Reading a nanobody interface one round at a time

A glutamate projects from a helix on the target, its negative charge set among nearby arginines, a histidine and a leucine. The target is a septum formation initiator subfamily protein from Actinomycetes, and the binder is a nanobody modelled against this patch.

Target sequence: MYYLTHPVLTAAASRLETTGLMREMTHRLRCDSGLAAAYRRAHESYLAERDAIEPLGTSVSAGGMPDRVKCLHVLIAHSLAKGAGVNPLGDEAVALLAADPAAAGLIVGEQWR

Starting nanobody sequence: EVKLVESGGGLVQPGGSLRLSCAASGFTFSYHAMGWYRQTPGKQRDLVADIYISGNTKYGDSVKGRFTISRDNTKNTVYLQMNSLKPEDTAVYYCARLDYIEDDGIYYWGQGTQVTVSS

Here is the predicted structure of the unmutated complex.
């Protein structure tokens, strides 16, 4: 389970949530099968890691995965924890955070450049 | 209050190029995805290109590799660069604001600009 704990990152993620970005991302999942498949793989990876810690045997949605985007905070936390290339929509959200002057200095590492 | 004003259409020969512009006003431009759509008489409007808040793009299959959508959030303008034009590209081109309310997508449209590709 992945959480944003830094208050500046949390605030920047909340600002992104006030735009149309989550609705746009959910729409793209319906009309881009490659993106939808990658996002479903991100969801399965998320569940496999959580279940390895405590096997629950359930398919609980996190952040709206696999079919929707409901919480950018969850998706950003997943991408920051796992690195680029695991959660495609989390990666996009992290890139937008890197463009936010308040949050840019907190996004570090070559995989996010 | 939402206004979308297209320009740059005209008559061009096959193989030619045009650049369409859409000036937007009456809303916070950077908060919305934008797009270009086209229509021939008696047919529905077809996707030409979408440009998302993220900067990602999507193109209709018939224009991939020939057309490029872009936006300038400081000028509240979306552009369509059209290269290698074909007679099939003849249509009225509409600028659109894409809202995706209730997952159906609610669009606001400009008045359209005519593009004619004539051999």

All structures and outcomes here come from computational prediction, and none has been measured. Residues are numbered sequentially along each chain, without an antibody numbering scheme.

That glutamate is target E24. In the starting model, the binder's CDR2 loop lays Y52 against target E24 and R28, I53 against target G20, L21 and E24, and N56 against target R28. The backbones of binder I53 and S54 hydrogen-bond to the glutamate. In CDR1, Y31 rests on target T19 and forms a backbone-to-backbone hydrogen bond with target G20. In CDR3, Y100 lies along target R23, E24 and H27, while D103 makes a salt bridge with target R30. Each round mutates the baseline, meaning the best design so far, and is compared with it.

Round 1 introduces N56->P into the binder, and the predicted affinity improves. The asparagine rests against target R28. Proline keeps that contact and also reaches target E92, while binder S54 picks up a contact with target L96. Because its ring restricts the backbone, proline may steady CDR2 in a shape that suits this surface. P56 is carried forward in the new baseline.

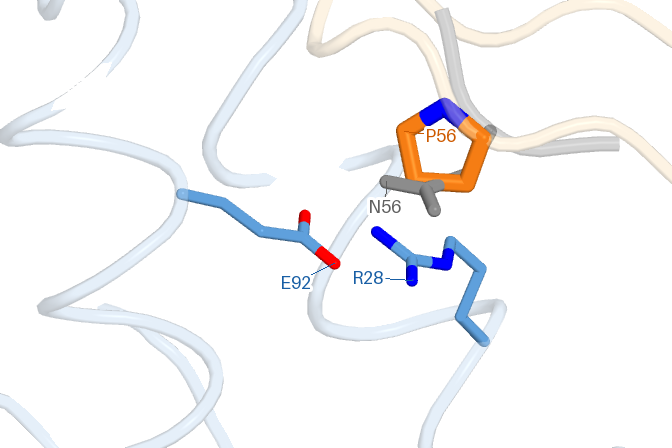
N56->P beside target R28 and E92, with the old side chain in gray, the new one in orange and target residues in blue. Only one of the repeated predictions is pictured each time, with dashes for its possible hydrogen bonds; a bond that most other predictions lack is treated as absent in the text.

In round 2, there is reason to expect that G105->T makes binding stronger. Neither glycine nor threonine holds a steady contact with the target from this CDR3 position, so the contacts do not explain the gain. Replacing a flexible glycine could help the loop keep its shape, but that is conjecture. T105 joins P56 in the baseline.

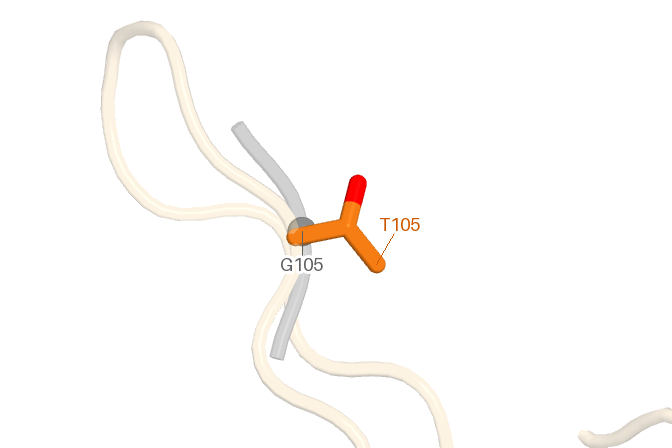
G105->T in the binder, with no target residue close enough to be drawn.

Round 3 evaluates Y52->D together with Y100->H, and the prediction is strongly unfavorable. In the baseline, binder Y52 covers target E24 and R28, and binder Y100 covers target R23, E24 and H27. The mutant cannot be placed reliably on the target. Lost aromatic surface and a new negative charge near target E24 are plausible causes, though the pair cannot be separated here.

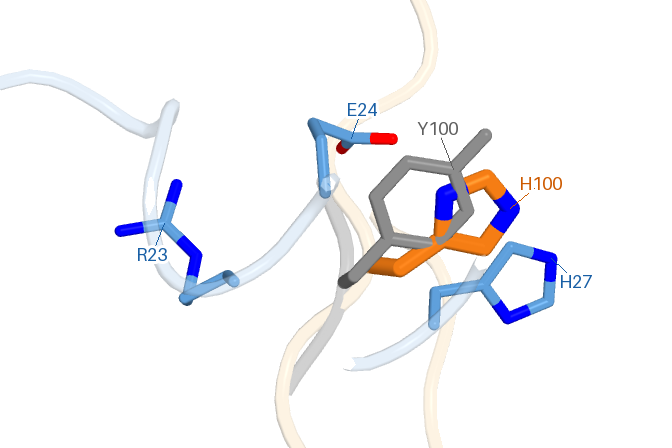
Y100->H with target R23, E24 and H27.

Introduced in round 4, Y31->T lowers the predicted affinity. Threonine still touches target T19, but the backbone hydrogen bond to target G20 disappears. Binder S54 also loses its backbone bond to target E24, along with a hydrogen bond it makes to target R28 in the current baseline. Threonine branches close to the main chain and may shift CDR1 enough to disturb the neighboring loop.

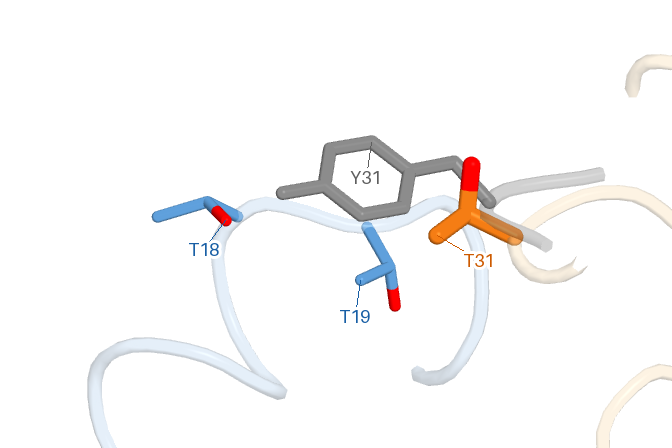
Y31->T next to target T18 and T19.

In round 5, I53->T with S54->V is expected to make binding much weaker. Binder T53 adds a hydrogen bond to target E24 but gives up isoleucine's packing against target G20 and L21. Binder V54 touches target L96, at the cost of serine's hydrogen bonds to target E24, R28 and E92. The new polar contact apparently cannot repay these losses, and either mutation could be responsible.

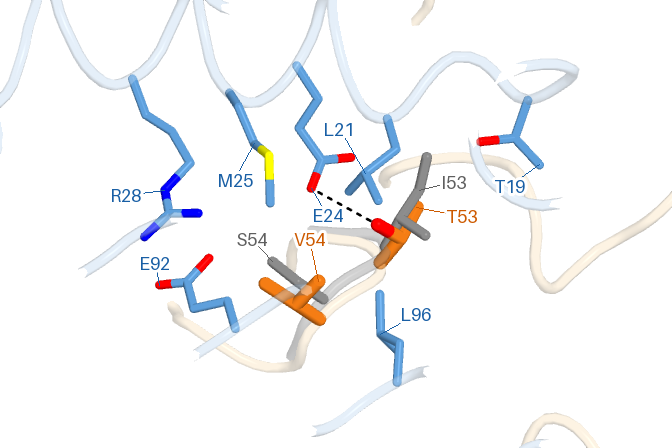
I53->T and S54->V among target residues including L21, E24, R28, E92 and L96.

Round 6 evaluates E102->D, and the computed call is neutral. Both residues hydrogen-bond to target R30 through their backbone. Shortening the side chain by one carbon preserves that bond and the negative charge, which probably explains why so little changes. The baseline keeps E102.

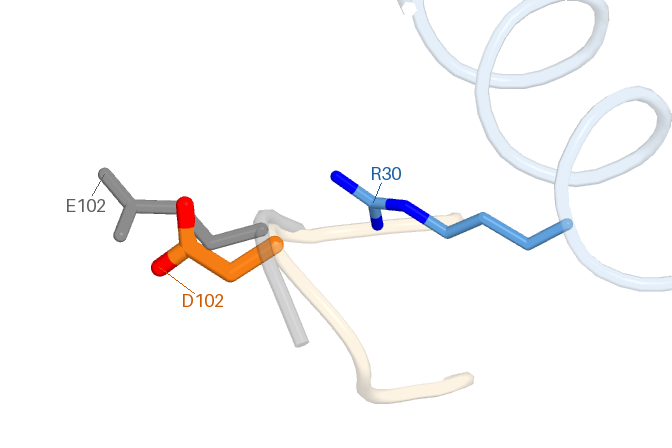
E102->D beside target R30.

With I53->Y introduced in round 7, the modelled affinity is severely compromised. Tyrosine keeps the backbone bond to target E24 and the contact with target L21, and it extends to target L96, but it no longer packs against target G20 or E24. Binder Y52 gains a contact with target H27. The ring seems too large for the place isoleucine occupies, and new contacts need not mean a better fit.

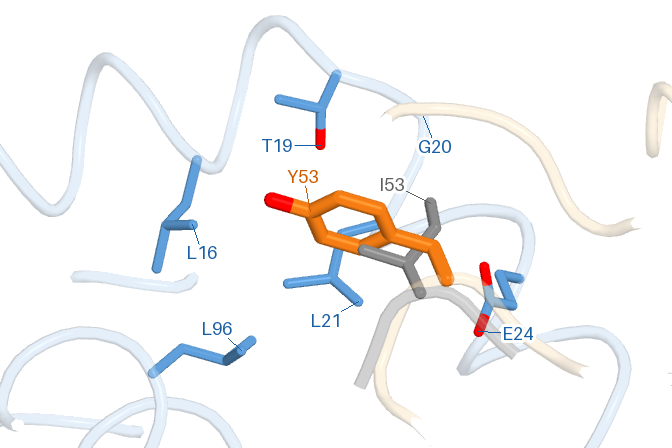
I53->Y with target L16, T19, G20, L21, E24 and L96.

In round 8, there is reason to expect that E102->Y with D103->R makes binding neither stronger nor weaker. Binder Y102 retains the backbone bond to target R30, whereas binder R103 loses aspartate's salt bridge and only grazes that arginine. Since even a charge reversal is tolerated in this pair, the bridge probably contributes little, unless the tyrosine compensates. Neither mutation is kept.

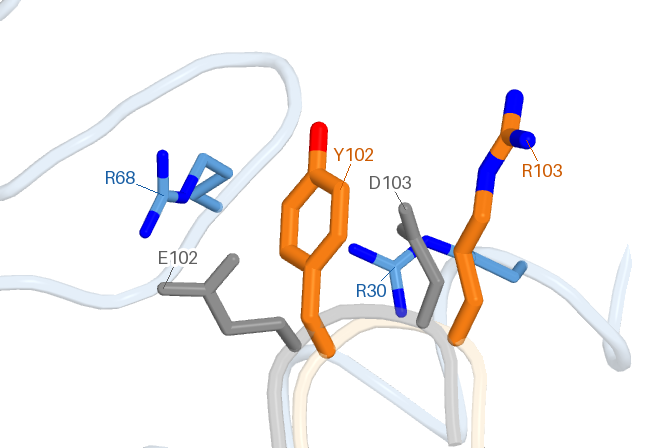
E102->Y and D103->R near target R30 and R68.

Round 9 evaluates Y100->E, and the predicted effect on binding is very unfavorable. Tyrosine spreads across target R23, E24 and H27, while the glutamate variant yields no trustworthy arrangement of the complex. An acid might look like a partner for that arginine, but it removes a broad ring and would sit near the target's own glutamate. Both changes may contribute.

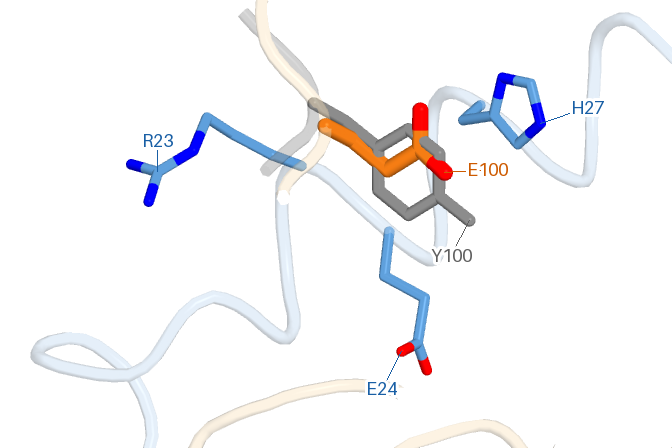
Y100->E alongside target R23, E24 and H27.

Introduced together in round 10, Y31->N and I53->R sharply reduce the predicted affinity. The original residues cover target T19, G20, L21 and E24 between them, and the mutant's placement is too uncertain for its contacts to be read. A long, charged arginine may fit poorly where isoleucine meets glycine and leucine, although this round does not isolate its effect.

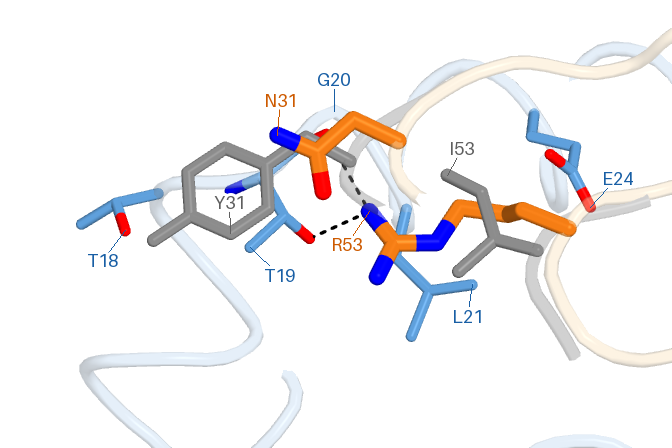
Y31->N and I53->R with target T18, T19, G20, L21 and E24.

In round 11, S54->N is expected to weaken binding greatly. Serine hydrogen-bonds to target E24, R28 and E92. Asparagine keeps only the link to target E92 and leans against target L21 and L96, while binder E102 gains a salt bridge with target R68. The swap looks mild because both residues are polar, but the larger amide probably cannot sit where serine does.

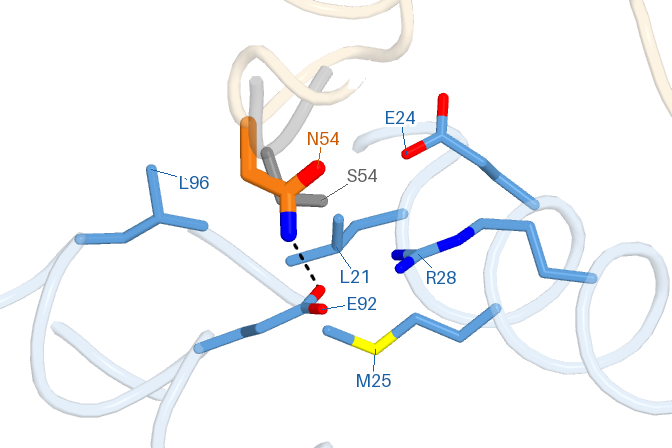
S54->N among target L21, E24, M25, R28, E92 and L96.

Round 12 evaluates A33->K with Y52->A, and the computed verdict is strongly unfavorable. Lysine packs against target E24, which binder A33 hardly reaches. Meanwhile, binder A52 loses the tyrosine's contact with target R28 and scarcely meets the glutamate. Binder S54 loses its backbone bond to target E24, its bond to target R28 and its packing against target E92. A nearby positive charge apparently cannot replace the ring, and the lysine may itself crowd the site.

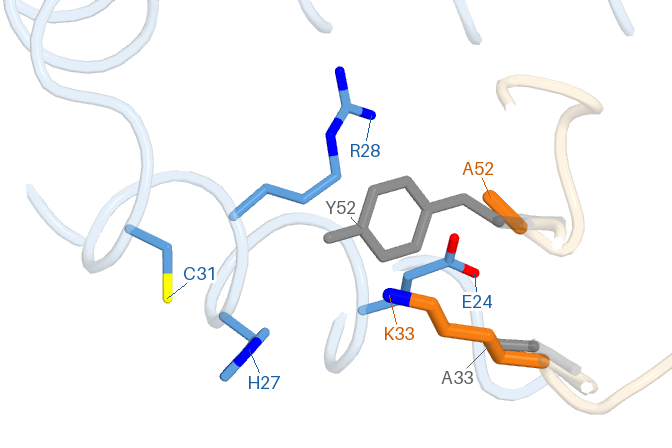
A33->K and Y52->A with target E24, H27, R28 and C31.

Round 13 introduces P56->Y, and the predicted affinity falls. Tyrosine rests on target R28 as proline does, but binder S54 loses its hydrogen bond to that arginine and its packing against target E92. This fits the idea that proline helps by shaping CDR2, which a larger side chain on a freer backbone may fail to do.

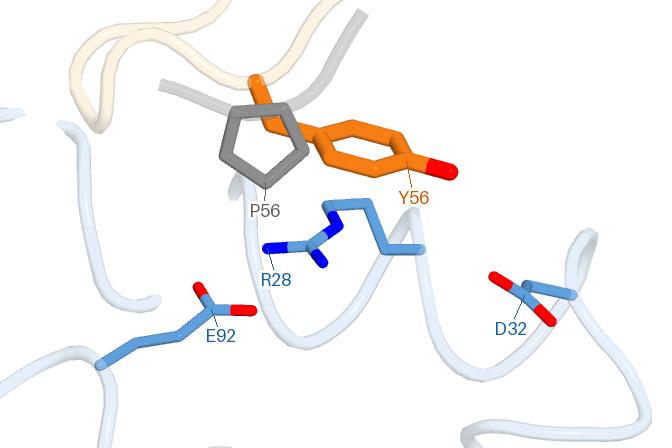
P56->Y near target R28, D32 and E92.

In round 14, Y100->F with D103->E is expected to leave binding about the same. Phenylalanine reproduces tyrosine's packing along target R23, E24 and H27, suggesting that the ring matters more than the hydroxyl. Binder E103 only brushes target R30, so the salt bridge again goes without an evident cost. The baseline retains Y100 and D103.

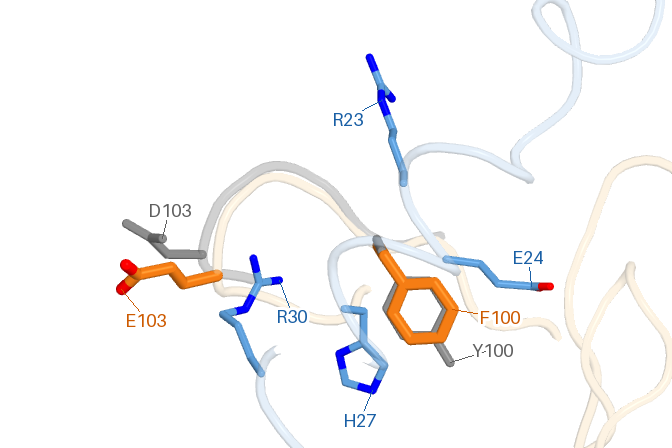
Y100->F and D103->E with target R23, E24, H27 and R30.

Round 15 evaluates Y31->N with S54->V, and the prediction is unfavorable. Binder N31 preserves the contact with target T19 and the backbone bond to target G20. Binder V54 keeps its backbone bond to target E24 and touches target L21, E92 and L96, but it lacks serine's side-chain hydrogen bonds. The contact changes point toward valine, through its bulk or its lack of a hydroxyl, without clearing asparagine.

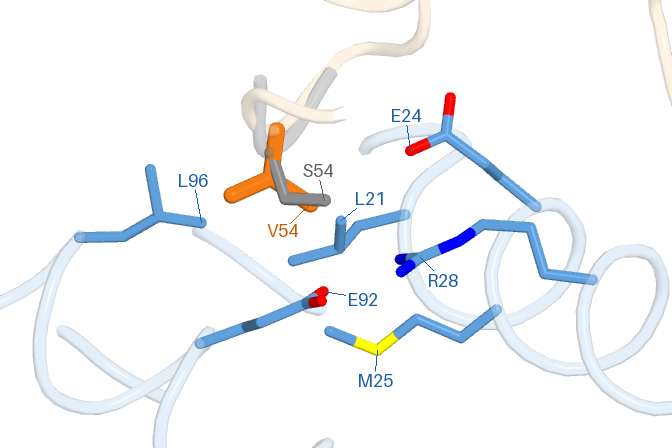
S54->V surrounded by target L21, E24, M25, R28, E92 and L96.

Introduced in round 16, Y31->I gives a much lower modelled affinity. Isoleucine stays against target T19 but loses the backbone bond to target G20, and binder S54 loses its backbone bond to target E24. Threonine causes these same losses in round 4. One side chain is polar and the other hydrophobic, so their shared branching at the beta carbon is a likely culprit.

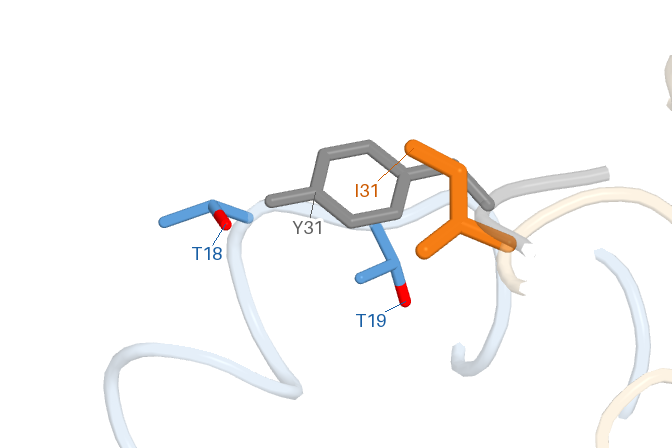
Y31->I beside target T18 and T19.

In round 17, there is reason to expect that S54->F makes binding far weaker. Phenylalanine finds hydrophobic partners in target L16, L21 and L96, yet serine's hydrogen bonds to target E24, R28 and E92 vanish, and binder P56 comes away from target R28. Making room for the ring probably displaces CDR2.

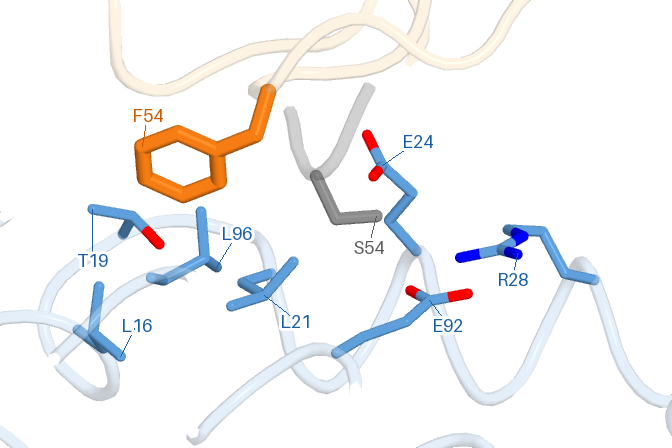
S54->F among target residues including L16, L21, E24, R28, E92 and L96.

Round 18 evaluates Y31->H with S54->A, and the computed call is favorable. Histidine keeps tyrosine's contact with target T19 and the backbone bond to target G20. Alanine gives up serine's side-chain hydrogen bonds but retains the backbone bond to target E24 and the packing against target E92. Small size may therefore matter more than the hydroxyl at binder position 54. The contacts do not explain the gain itself, and neither mutation can be credited alone. Both enter the baseline.

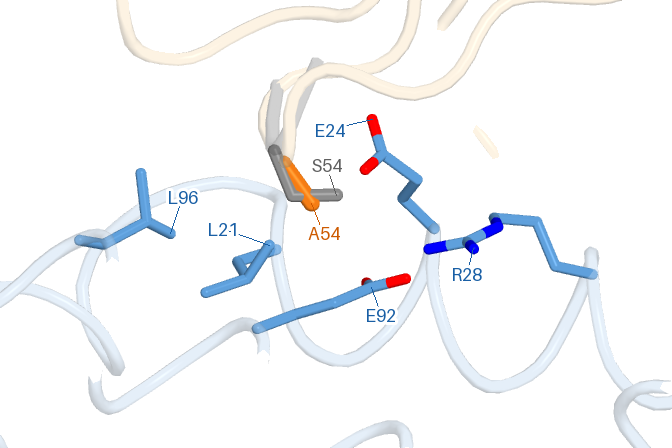
S54->A with target L21, E24, R28, E92 and L96.

Round 19 introduces A54->G, and the predicted affinity is compromised. Glycine loses the backbone bond to target E24 and the packing against target E92, leaving only glancing contact with target E24 and L96. Alanine's methyl group may both fill a small space and restrain the backbone. The baseline keeps A54.

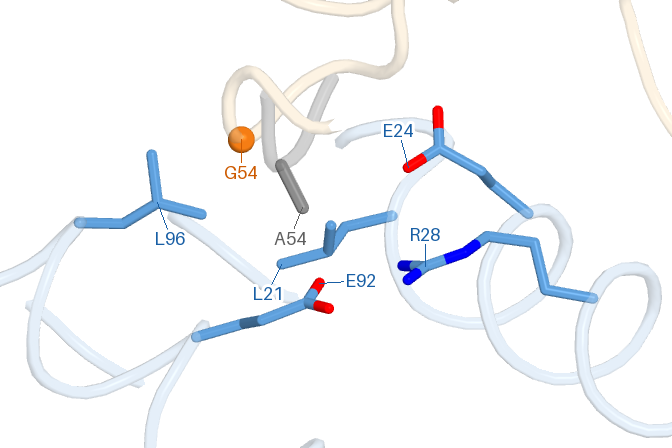
A54->G near target L21, E24, R28, E92 and L96.

The best design overall carries Y31->H, S54->A, N56->P and G105->T. It ranks far above the starting nanobody in the predictions, and its interface is modelled with moderate confidence.

Final nanobody sequence: EVKLVESGGGLVQPGGSLRLSCAASGFTFSHHAMGWYRQTPGKQRDLVADIYIAGPTKYGDSVKGRFTISRDNTKNTVYLQMNSLKPEDTAVYYCARLDYIEDDTIYYWGQGTQVTVSS

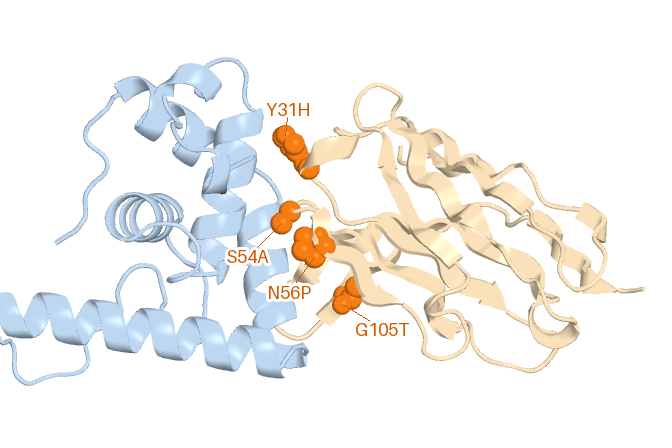
The whole final complex, with the target in pale blue, the binder in pale orange and the side chains that differ from the start as orange spheres.

Against this target, the predictions favor a binder that packs closely around target E24 and offers it backbone hydrogen bonds from CDR2. They favor tyrosine at binder position 52, although it is only ever replaced alongside another mutation, and tyrosine or phenylalanine at binder position 100, lying along target R23, E24 and H27. Within CDR2, they favor isoleucine at 53 against target G20 and L21, a small residue such as alanine or serine at 54, and proline at 56 beside target R28.

At binder position 31, histidine or tyrosine suits target T19 while preserving the backbone bond to target G20. Threonine is preferred to glycine at binder position 105, despite making no steady contact. Binder positions 102 and 103 appear tolerant, and the salt bridge to target R30 seems optional.

The predictions disfavor beta-branched residues at binder position 31, a bulky replacement at 53, glycine or side chains larger than serine at 54, and designs that exchange the rings at 52 or 100 for small or acidic residues. Extra contact with the target's leucines does not appear to pay when it disturbs the close fit of CDR2 around the central glutamate.